Designing an antibody Fv against a bacterial TUDOR domain-containing protein

The target was the bacterial hypervirulence associated protein TUDOR domain-containing protein.

Target sequence: MAKTFSKGDDVKWNWGNGQAEATVKEVHTERVERQIDGKTKTRNGSEDNPAYVLEQSDGQTVLKLHSELMPDD

Starting Fv, with each chain numbered sequentially: VH: QVQLVQSGAEVKKPGSSVKVSCKASGYTFTDHAISWVRQAPGQGLEWIGGIVPYYDYANYNAKFQGRVTITVDKSTTTAYMELSSLRSEDTAVYFCARRLRYTGRRAMDVWGQGTTVTVSS VL: DIQMTQSPSSLSASVGDRVTITCKASQSVYKYVAWYQQKPGKAPKFLIYAASTRASGVPDRFSGSGSGTDFTLTISSLQPEDFATYFCQQTNKRPSTFGQGTKLEIK

Predicted complex (target, then binder):
Amino acid sequence: MAKTFSKGDDVKWNWGNGQAEATVKEVHTERVERQIDGKTKTRNGSEDNPAYVLEQSDGQTVLKLHSELMPDD
Amino acid sequence: QVQLVQSGAEVKKPGSSVKVSCKASGYTFTDHAISWVRQAPGQGLEWIGGIVPYYDYANYNAKFQGRVTITVDKSTTTAYMELSSLRSEDTAVYFCARRLRYTGRRAMDVWGQGTTVTVSS
Amino acid sequence: DIQMTQSPSSLSASVGDRVTITCKASQSVYKYVAWYQQKPGKAPKFLIYAASTRASGVPDRFSGSGSGTDFTLTISSLQPEDFATYFCQQTNKRPSTFGQGTKLEIK
Repeated sequence: MAKTFSKGDDVKWNWGNGQAEATVKEVHTERVERQIDGKTKTRNGSEDNPAYVLEQSDGQTVLKLHSELMPDD
Repeated sequence: QVQLVQSGAEVKKPGSSVKVSCKASGYTFTDHAISWVRQAPGQGLEWIGGIVPYYDYANYNAKFQGRVTITVDKSTTTAYMELSSLRSEDTAVYFCARRLRYTGRRAMDVWGQGTTVTVSS
Repeated sequence: DIQMTQSPSSLSASVGDRVTITCKASQSVYKYVAWYQQKPGKAPKFLIYAASTRASGVPDRFSGSGSGTDFTLTISSLQPEDFATYFCQQTNKRPSTFGQGTKLEIK
């Protein structure tokens, strides 16, 4: 049973030469799709590897699977 | 009633280590991150690092990387901060603080009373 | 690291005065600024987060505003218990950083 993130949790992931950060807005155990910068982005969530809708400080939406994330702070 | 209670004052020699405890009560310990912040005499506040107890996952200010270890004991709802290779400039009051959850990101809503660490030869 | 610069470093005021303290970030932190009150020998007390949201139990004479790089804390009618040092904190990026503090003294 995975220790899932909850709405309001802060998370991070490796990106480029550093790390990106965001806050969890939604948790999905199924396929989730969002329009991001005019492009369709998807993630196929499951109970063991949920998909998250994340929001960055500038309001940008990011989709990530549990397996792509680390806790922040 | 939410409360963070820290261990007592310490006097240490250069080169030694100090471990400060922070006992949390009045809330579900795994629901909030714990941050450690210090305040040198007459100076401002400096973030040392923090830990997310649910994941047992710590992050550190790069300034302290290699000298600090932050841990938790979930069974006693206690966080610890250990600072090694102490120098005189590490003399400060050390605070633990509970991270606000859901909004405000790294804001700290409840603070421990502080632990004075004095490093002198 | 994001620097937070407070002004003024200190000020003197009388009970009943309106007081404004400012904090400037070296880069945008969006709305993610918190404010704290600290009295000598005590831990900081949480006042405001997300630039403008008061913490539970904080009197409404305390208000915050700003976004981006420029933030203010205002005390609309100063009370005797408000004489303290005030700190801002950017809460947006690790490592989180604090202003140097503003000491508010009785005139």

All structures and changes in binding described here came from computation, not from experiment.

1. The first mutant was VH Arg106Tyr, in CDR-H3, where the arginine formed salt bridges with target Glu21 and Asp72. It ranked far worse than the parent sequence, which at this point was the starting Fv. The mutant could not be placed reliably on the target, so its contacts were unknown. Tyrosine can donate a hydrogen bond but carries no positive charge, which probably made it a poor partner for the two carboxylates.

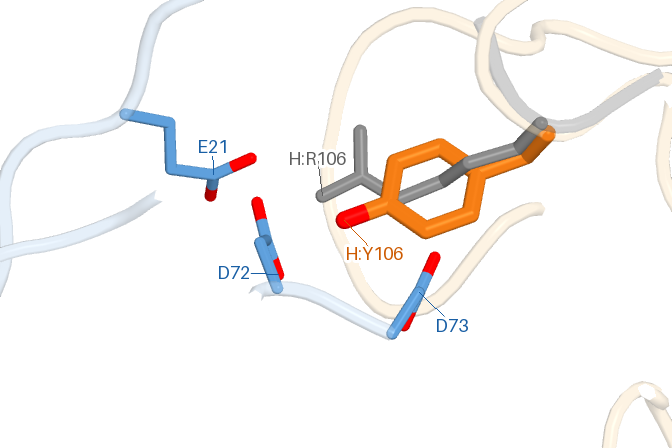
VH Arg106Tyr overlaid on the parent pose near target Glu21, Asp72 and Asp73, with the old side chain gray, the new one orange and target residues blue. Only one of the repeated predictions is pictured each time, with dashes for its possible hydrogen bonds; the text counts only contacts that most of the models share.

2. VH Tyr54Asp + VH Arg101Ser altered two loops. Tyr54 in CDR-H2 lay against target Lys3 and hydrogen-bonded to it through its own backbone, while Arg101 in CDR-H3 paired with target Asp9. Predicted binding was greatly reduced, and no dependable complex emerged. Serine could not replace the salt bridge, and the pair made the binder more negative toward an acid-rich site, though either swap might have caused the drop.

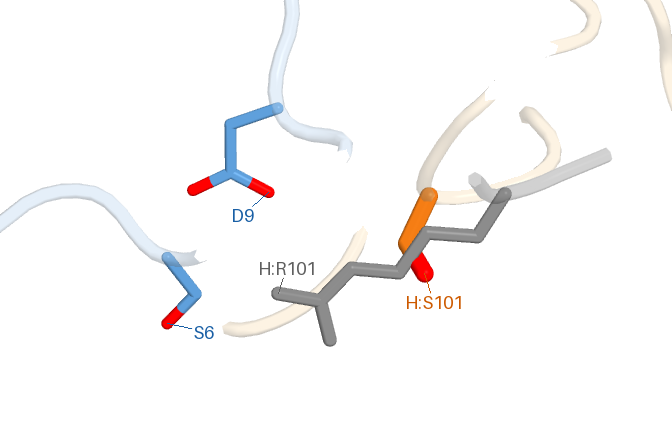
VH Arg101Ser with target Ser6 and Asp9.

3. In VH Tyr102Phe + VL Tyr30Asn, the first tyrosine, in CDR-H3, had rested on target Lys7 and Gly8, and the second, in CDR-L1, on target Ser57 and Asp58. This mutant underperformed badly in silico, and its position on the target was uncertain. One swap removed only a hydroxyl and the other a whole aromatic ring, making the VL change the likelier cause on chemical grounds.

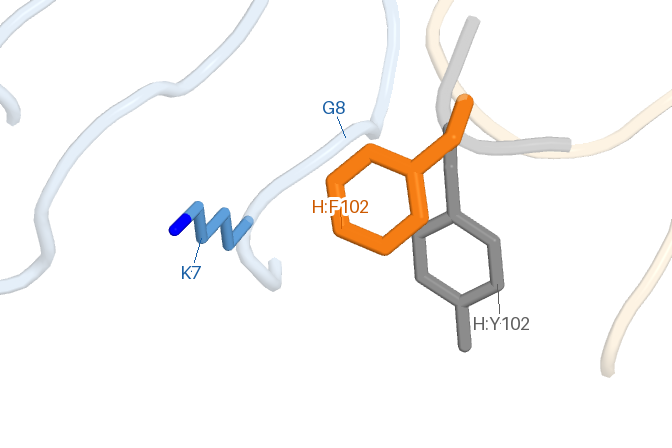
VH Tyr102Phe overlaid on the parent pose, with target Lys7 and Gly8.

4. VH Tyr57Asn + VL Tyr30Asn combined the same VL swap, beside target Ser57 and Asp58, with one in CDR-H2, where Tyr57 contacted target Lys12 and Pro71. The pair ranked far worse than the parent sequence and gave no trustworthy structure. Aromatic rings sit well against proline and the hydrocarbon part of lysine, and a small amide probably covered these poorly, but the effects of the two swaps could not be separated.

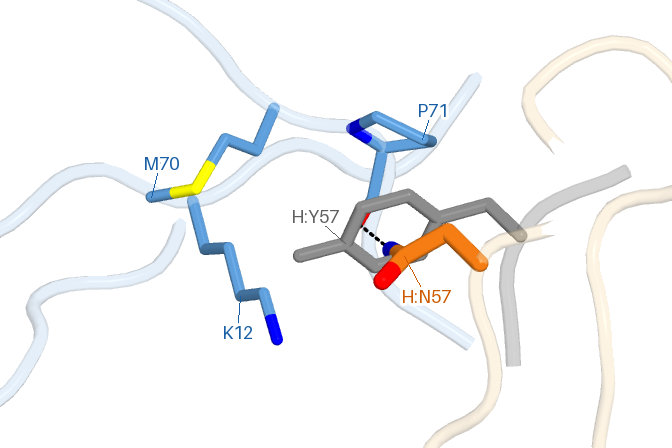
VH Tyr57Asn with target Lys12, Met70 and Pro71.

5. VH Tyr54Phe + VH Arg101Tyr replaced the tyrosine beside target Lys3 and the arginine bridged to target Asp9. The result was a large reduction in predicted binding, with the mutant's contacts left unresolved. Phenylalanine kept the ring, and a backbone hydrogen bond needs no side-chain hydroxyl, so the lost charge at VH 101 seemed the stronger suspect, although it was not tested alone.

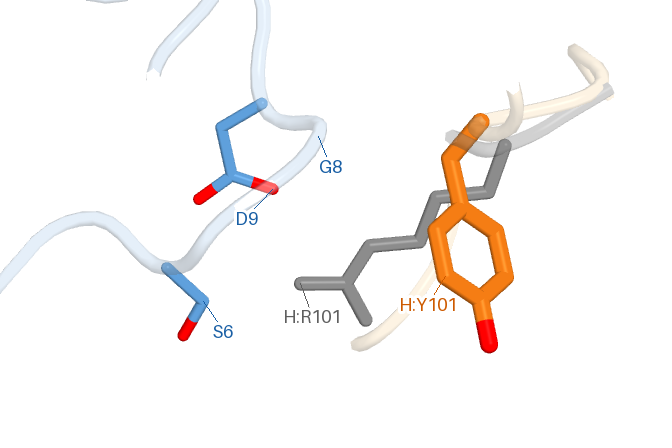
VH Arg101Tyr overlaid on the parent pose, with target Ser6, Gly8 and Asp9.

6. Both swaps in VL Tyr32Arg + VL Asn92His faced target Ser57, which Tyr32 in CDR-L1 touched and Asn92 in CDR-L3 held by a hydrogen bond. The parent sequence outperformed this mutant by a wide margin in silico. No clear binding arrangement was found. A long cation and a bulkier imidazole may together have disturbed the fit around the small serine.

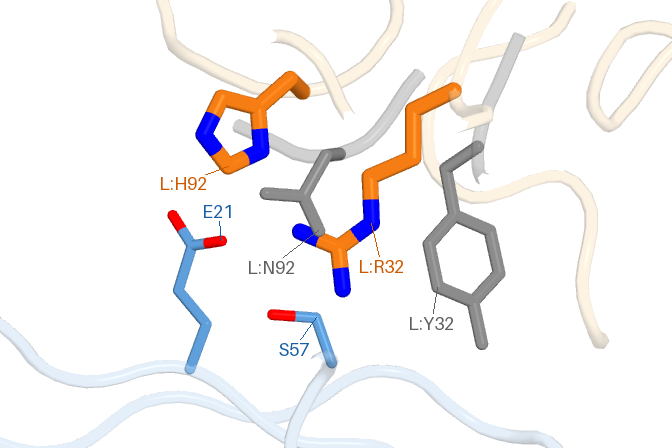
VL Tyr32Arg + VL Asn92His with target Ser57.

7. VL Tyr30Asn was then made alone, exchanging the ring that lay over target Ser57 and Asp58 for a short amide. It ranked far worse, and the complex could not be modelled with confidence. The tyrosine's broad contact with this target loop appeared to matter. This swap alone could also account for mutants 3 and 4, which therefore said little about their VH swaps.

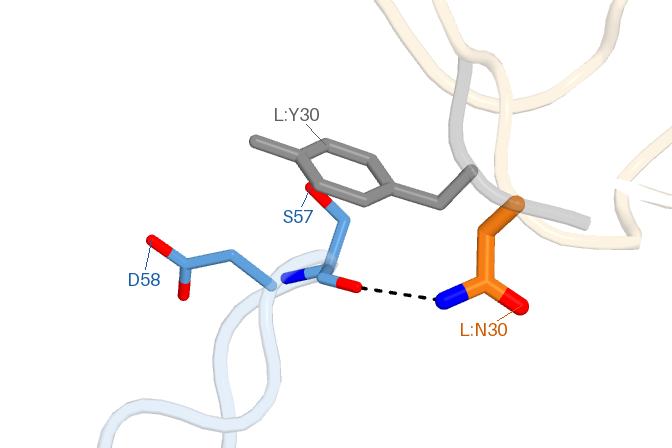
VL Tyr30Asn with target Ser57 and Asp58.

8. VH Arg105Leu changed a CDR-H3 residue that leaned against target Ser57 and hydrogen-bonded to it. Predicted binding was sharply reduced, and there was no reliable pose to inspect. Leucine is shorter and its side chain cannot form hydrogen bonds, so it was presumably ill suited to this polar patch.

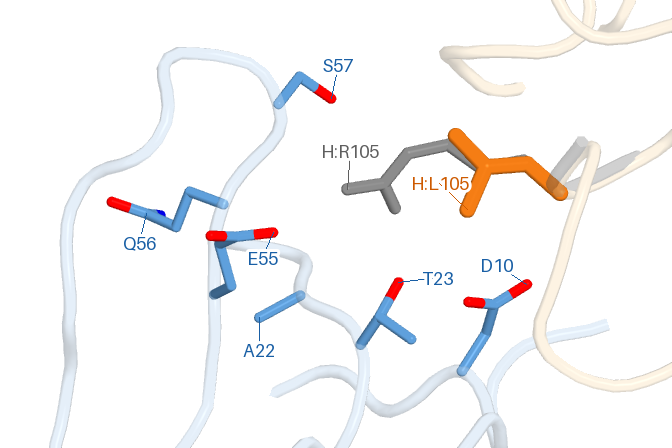
VH Arg105Leu overlaid on the parent pose, with target Asp10, Ala22, Thr23, Glu55, Gln56 and Ser57.

9. VH Tyr102Phe + VL Arg94Tyr took the hydroxyl from the ring on target Lys7 and Gly8 and replaced a CDR-L3 arginine. That arginine bridged to target Asp72 and Asp73 but also sat near the positive charge of target Lys12. In silico the mutant underperformed heavily, with no well-defined placement. Losing the salt bridges plausibly outweighed any relief from repulsion, although a cost from the VH swap could not be excluded.

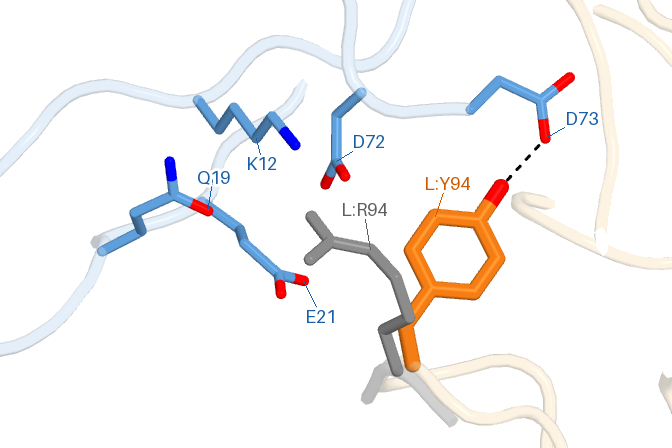
VL Arg94Tyr with target Lys12, Gln19, Glu21, Asp72 and Asp73.

10. VH Arg99Tyr replaced the CDR-H3 arginine that formed a salt bridge with target Asp10 and lay against target Asp73. This mutant ranked far worse than the parent sequence, and its contacts could not be assigned. As at VH 106, a neutral ring was probably no substitute for a flexible cation among acidic residues.

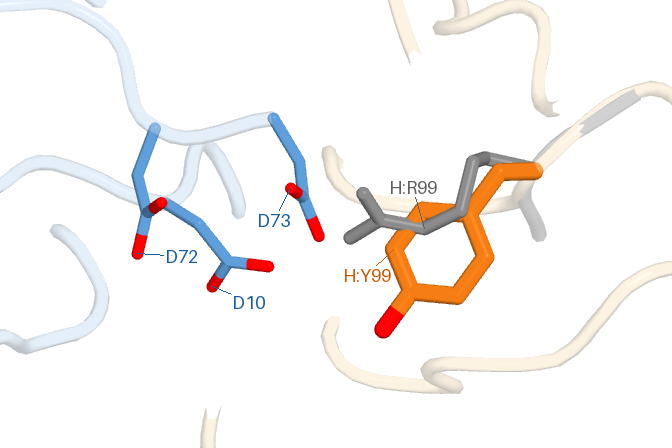
VH Arg99Tyr overlaid on the parent pose, with target Asp10, Asp72 and Asp73.

11. VH Arg99Lys + VH Arg106Lys changed both the arginine at target Asp10 and Asp73 and the one at target Glu21 and Asp72. Predicted binding was improved, and the mutant became the parent sequence. Lys99 kept the bridge to target Asp10 and packed against both aspartates, while Lys106 kept the bridges to target Glu21 and Asp72. Nearby, VH Arg105 gained a hydrogen bond to the backbone of target Glu55. Set beside the tyrosine swaps, this suggested that both positions needed positive charge more than arginine itself. The slimmer lysines may have fitted better, but neither could be credited individually.

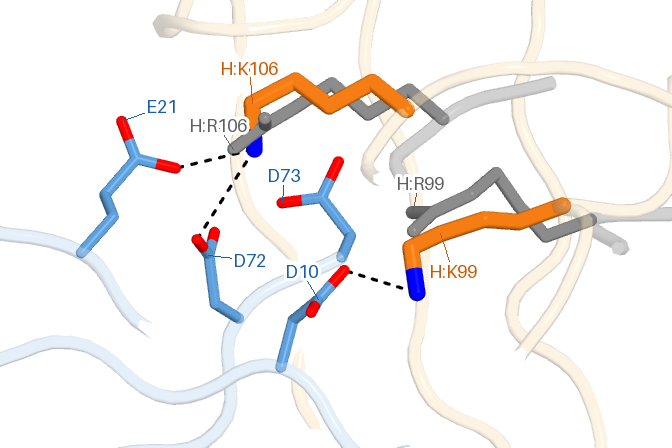
VH Arg99Lys + VH Arg106Lys with target Asp10, Glu21, Asp72 and Asp73.

12. Next came VH Arg101His + VL Tyr30Gln. In the new parent sequence, Arg101 bridged to target Asp9 and hydrogen-bonded to the backbone of target Lys7, while Tyr30 still covered target Ser57 and Asp58. The mutant ranked far worse and yielded no credible complex. Histidine is shorter than arginine and mostly neutral, and glutamine, like asparagine, lacks a ring, so either swap could have been responsible.

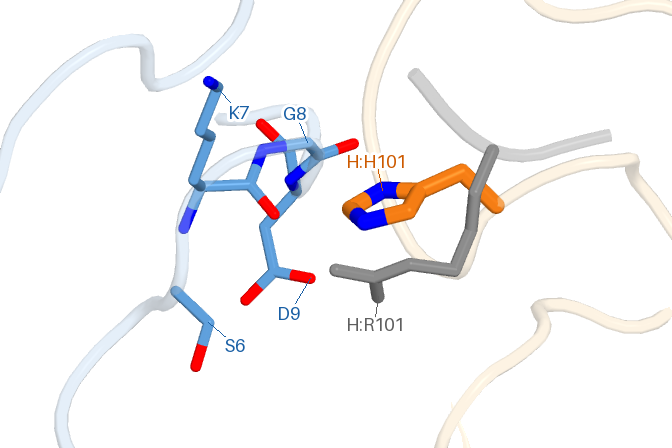
VH Arg101His overlaid on the parent pose, with target Ser6, Lys7, Gly8 and Asp9.

13. VH Tyr57His + VH Tyr102Trp put different rings in place of the tyrosine on target Lys12 and Pro71 and the one on target Lys7 and Gly8. It underperformed the parent sequence in silico. Trp102 kept the same partners, but His57 touched only target Pro71, and VH Val52 lost its own contact with that proline. The thinner packing around CDR-H2 pointed to the smaller ring at VH 57, without clearing the tryptophan.

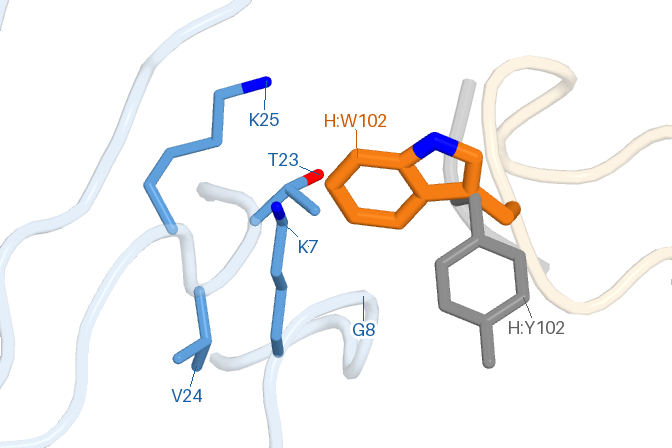
VH Tyr102Trp with target Lys7, Gly8, Thr23, Val24 and Lys25.

14. VH Tyr54Lys was a single swap of the CDR-H2 residue that rested on target Lys3 and bonded to it through the binder backbone. The mutant outperformed the parent sequence in silico and took its place. Lys54 preserved both interactions and added a hydrogen bond to the backbone of target Thr4 and a salt bridge with target Asp9. VH Arg105 also gained a bridge to target Asp10. Lysine's hydrocarbon stem apparently stood in for the ring while its amine reached new polar partners, despite the like charge of target Lys3.

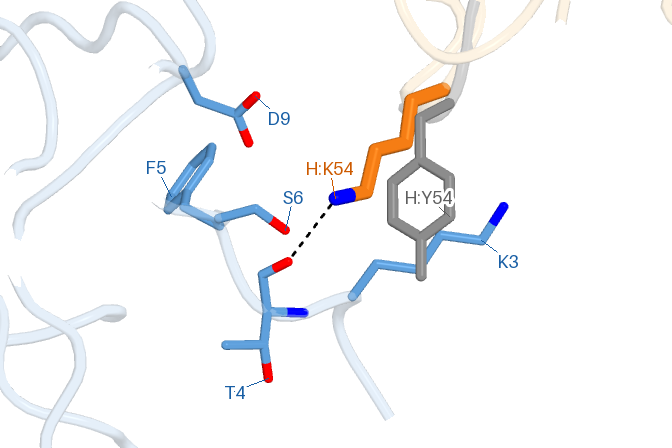
VH Tyr54Lys with target Lys3, Thr4, Phe5, Ser6 and Asp9.

15. VH Asn59Lys put a lysine farther along CDR-H2, where the asparagine hydrogen-bonded to target Lys12 and Asp73 and sat against the latter. Predicted binding was much reduced, and the binder's orientation became uncertain. An amide can both accept and donate hydrogen bonds, which suits a spot between opposite charges. Lysine could only donate, and it may have been repelled by target Lys12 or been too long for the space.

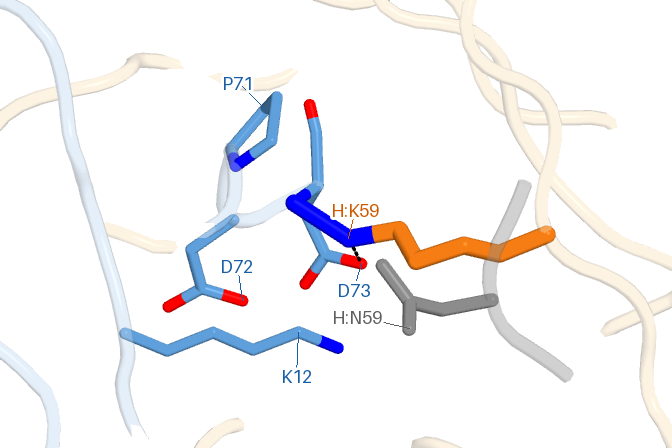
VH Asn59Lys with target Lys12, Pro71, Asp72 and Asp73.

16. VH Lys54Tyr + VH Tyr57Thr restored tyrosine where lysine engaged target Lys3, Thr4 and Asp9, and replaced the ring lying on target Lys12 and Pro71. This combination ranked far worse. Tyr54 retained only its packing against target Lys3, and Thr57 just grazed target Pro71. The reversal undid a favorable swap and the threonine gave up contact surface, so both probably contributed.

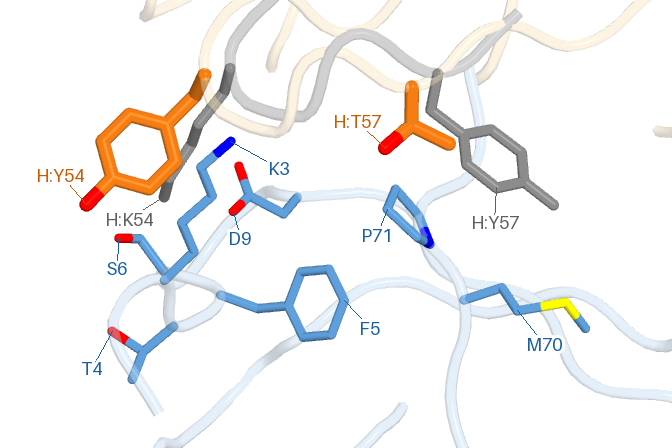
VH Lys54Tyr + VH Tyr57Thr with target Lys3, Thr4, Phe5, Ser6, Asp9, Met70 and Pro71.

17. VH Tyr57Thr alone left VH Lys54 in place and changed only the residue on target Lys12 and Pro71. It underperformed severely in silico. Thr57 again made only marginal contact with the proline. Elsewhere, VH Tyr102 picked up contact with target Lys7, and VH Arg105 traded its bridge to target Asp10 for one to target Glu21. In line with the histidine mutant, the result suggested that VH 57 needed a ring large enough to span both of its partners.

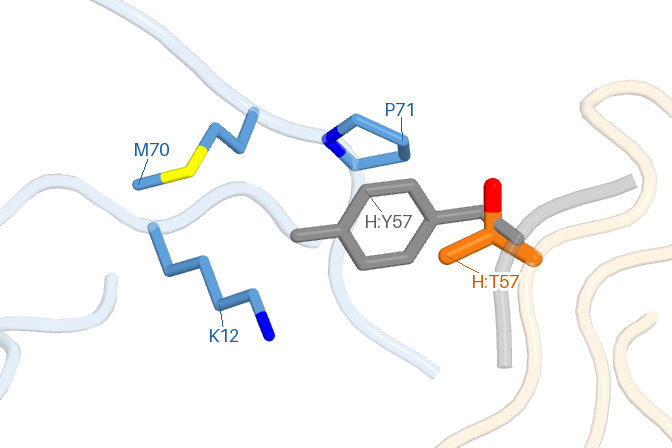
VH Tyr57Thr with target Lys12, Met70 and Pro71.

18. VL Tyr32Leu + VL Asn92Asp changed the tyrosine touching target Ser57 and the asparagine hydrogen-bonded to it. The mutant ranked better and became the parent sequence. Leu32 still touched the serine and Asp92 kept the hydrogen bond. In CDR-H3, VH Tyr102 gained contact with target Lys7 and a backbone-to-backbone hydrogen bond with target Gly8, while VH Arg105 settled against target Glu21. The unchanged local contacts did not explain the gain. Unlike the arginine and histidine of mutant 6, a compact leucine and a strong hydrogen-bond acceptor may have let the Fv seat more closely, though their roles were not separated.

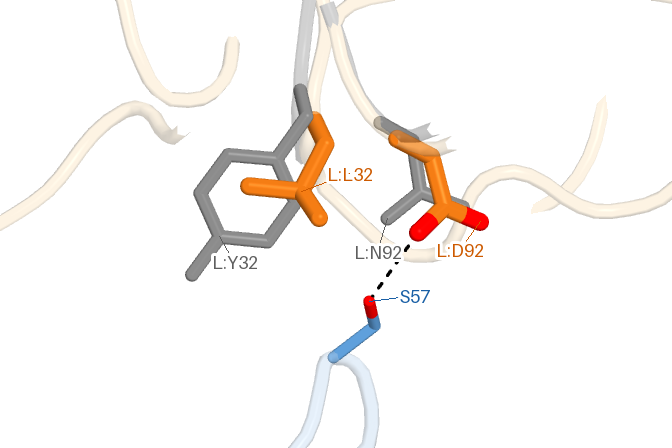
VL Tyr32Leu + VL Asn92Asp with target Ser57.

The best design overall was mutant 18, which carried VH Tyr54Lys + VH Arg99Lys + VH Arg106Lys + VL Tyr32Leu + VL Asn92Asp. It ranked far better than the starting Fv, and its interface was predicted with confidence.

Final Fv: VH: QVQLVQSGAEVKKPGSSVKVSCKASGYTFTDHAISWVRQAPGQGLEWIGGIVPKYDYANYNAKFQGRVTITVDKSTTTAYMELSSLRSEDTAVYFCARKLRYTGRKAMDVWGQGTTVTVSS VL: DIQMTQSPSSLSASVGDRVTITCKASQSVYKLVAWYQQKPGKAPKFLIYAASTRASGVPDRFSGSGSGTDFTLTISSLQPEDFATYFCQQTDKRPSTFGQGTKLEIK

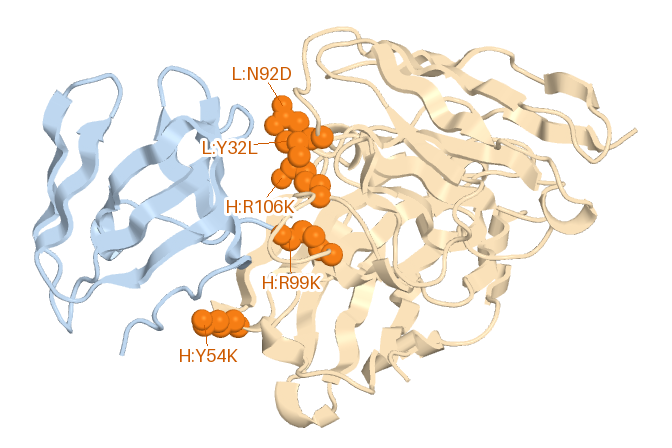
The whole final complex, with the target pale blue, the binder pale orange and side chains that differ from the start as orange spheres.

Against this target, the predictions favored flexible cations placed at specific acidic residues: VH Lys54 at target Asp9, VH Lys99 at target Asp10, and VH Lys106 at target Glu21 and Asp72. They also favored keeping VH Arg101 at target Asp9 and VL Arg94 at target Asp72 and Asp73, although these arginines were changed only alongside other residues.

Around the charges, the predictions favored tyrosine at VH 57, over target Lys12 and Pro71, and at VL 30, over target Ser57 and Asp58. VH Tyr55, against target Lys3, Phe5 and Pro71, was never varied, and VH Tyr102, against target Lys7 and Gly8, was never varied alone. The preferred hydrogen-bonding residues were VH Asn59 between target Lys12 and Asp73, and VH Arg105 and VL Asp92 at target Ser57, with VL Leu32 packed alongside.

The swaps to avoid, by these predictions, were tyrosine at VH 99 or 106, leucine at VH 105, smaller polar side chains at VH 57 or VL 30, and the arginine and histidine pair at VL 32 and 92. Added positive charge depended on its setting: lysine was favored at VH 54, where it kept the existing contacts and reached an aspartate, and disfavored at VH 59, where a neutral amide served partners of both charges.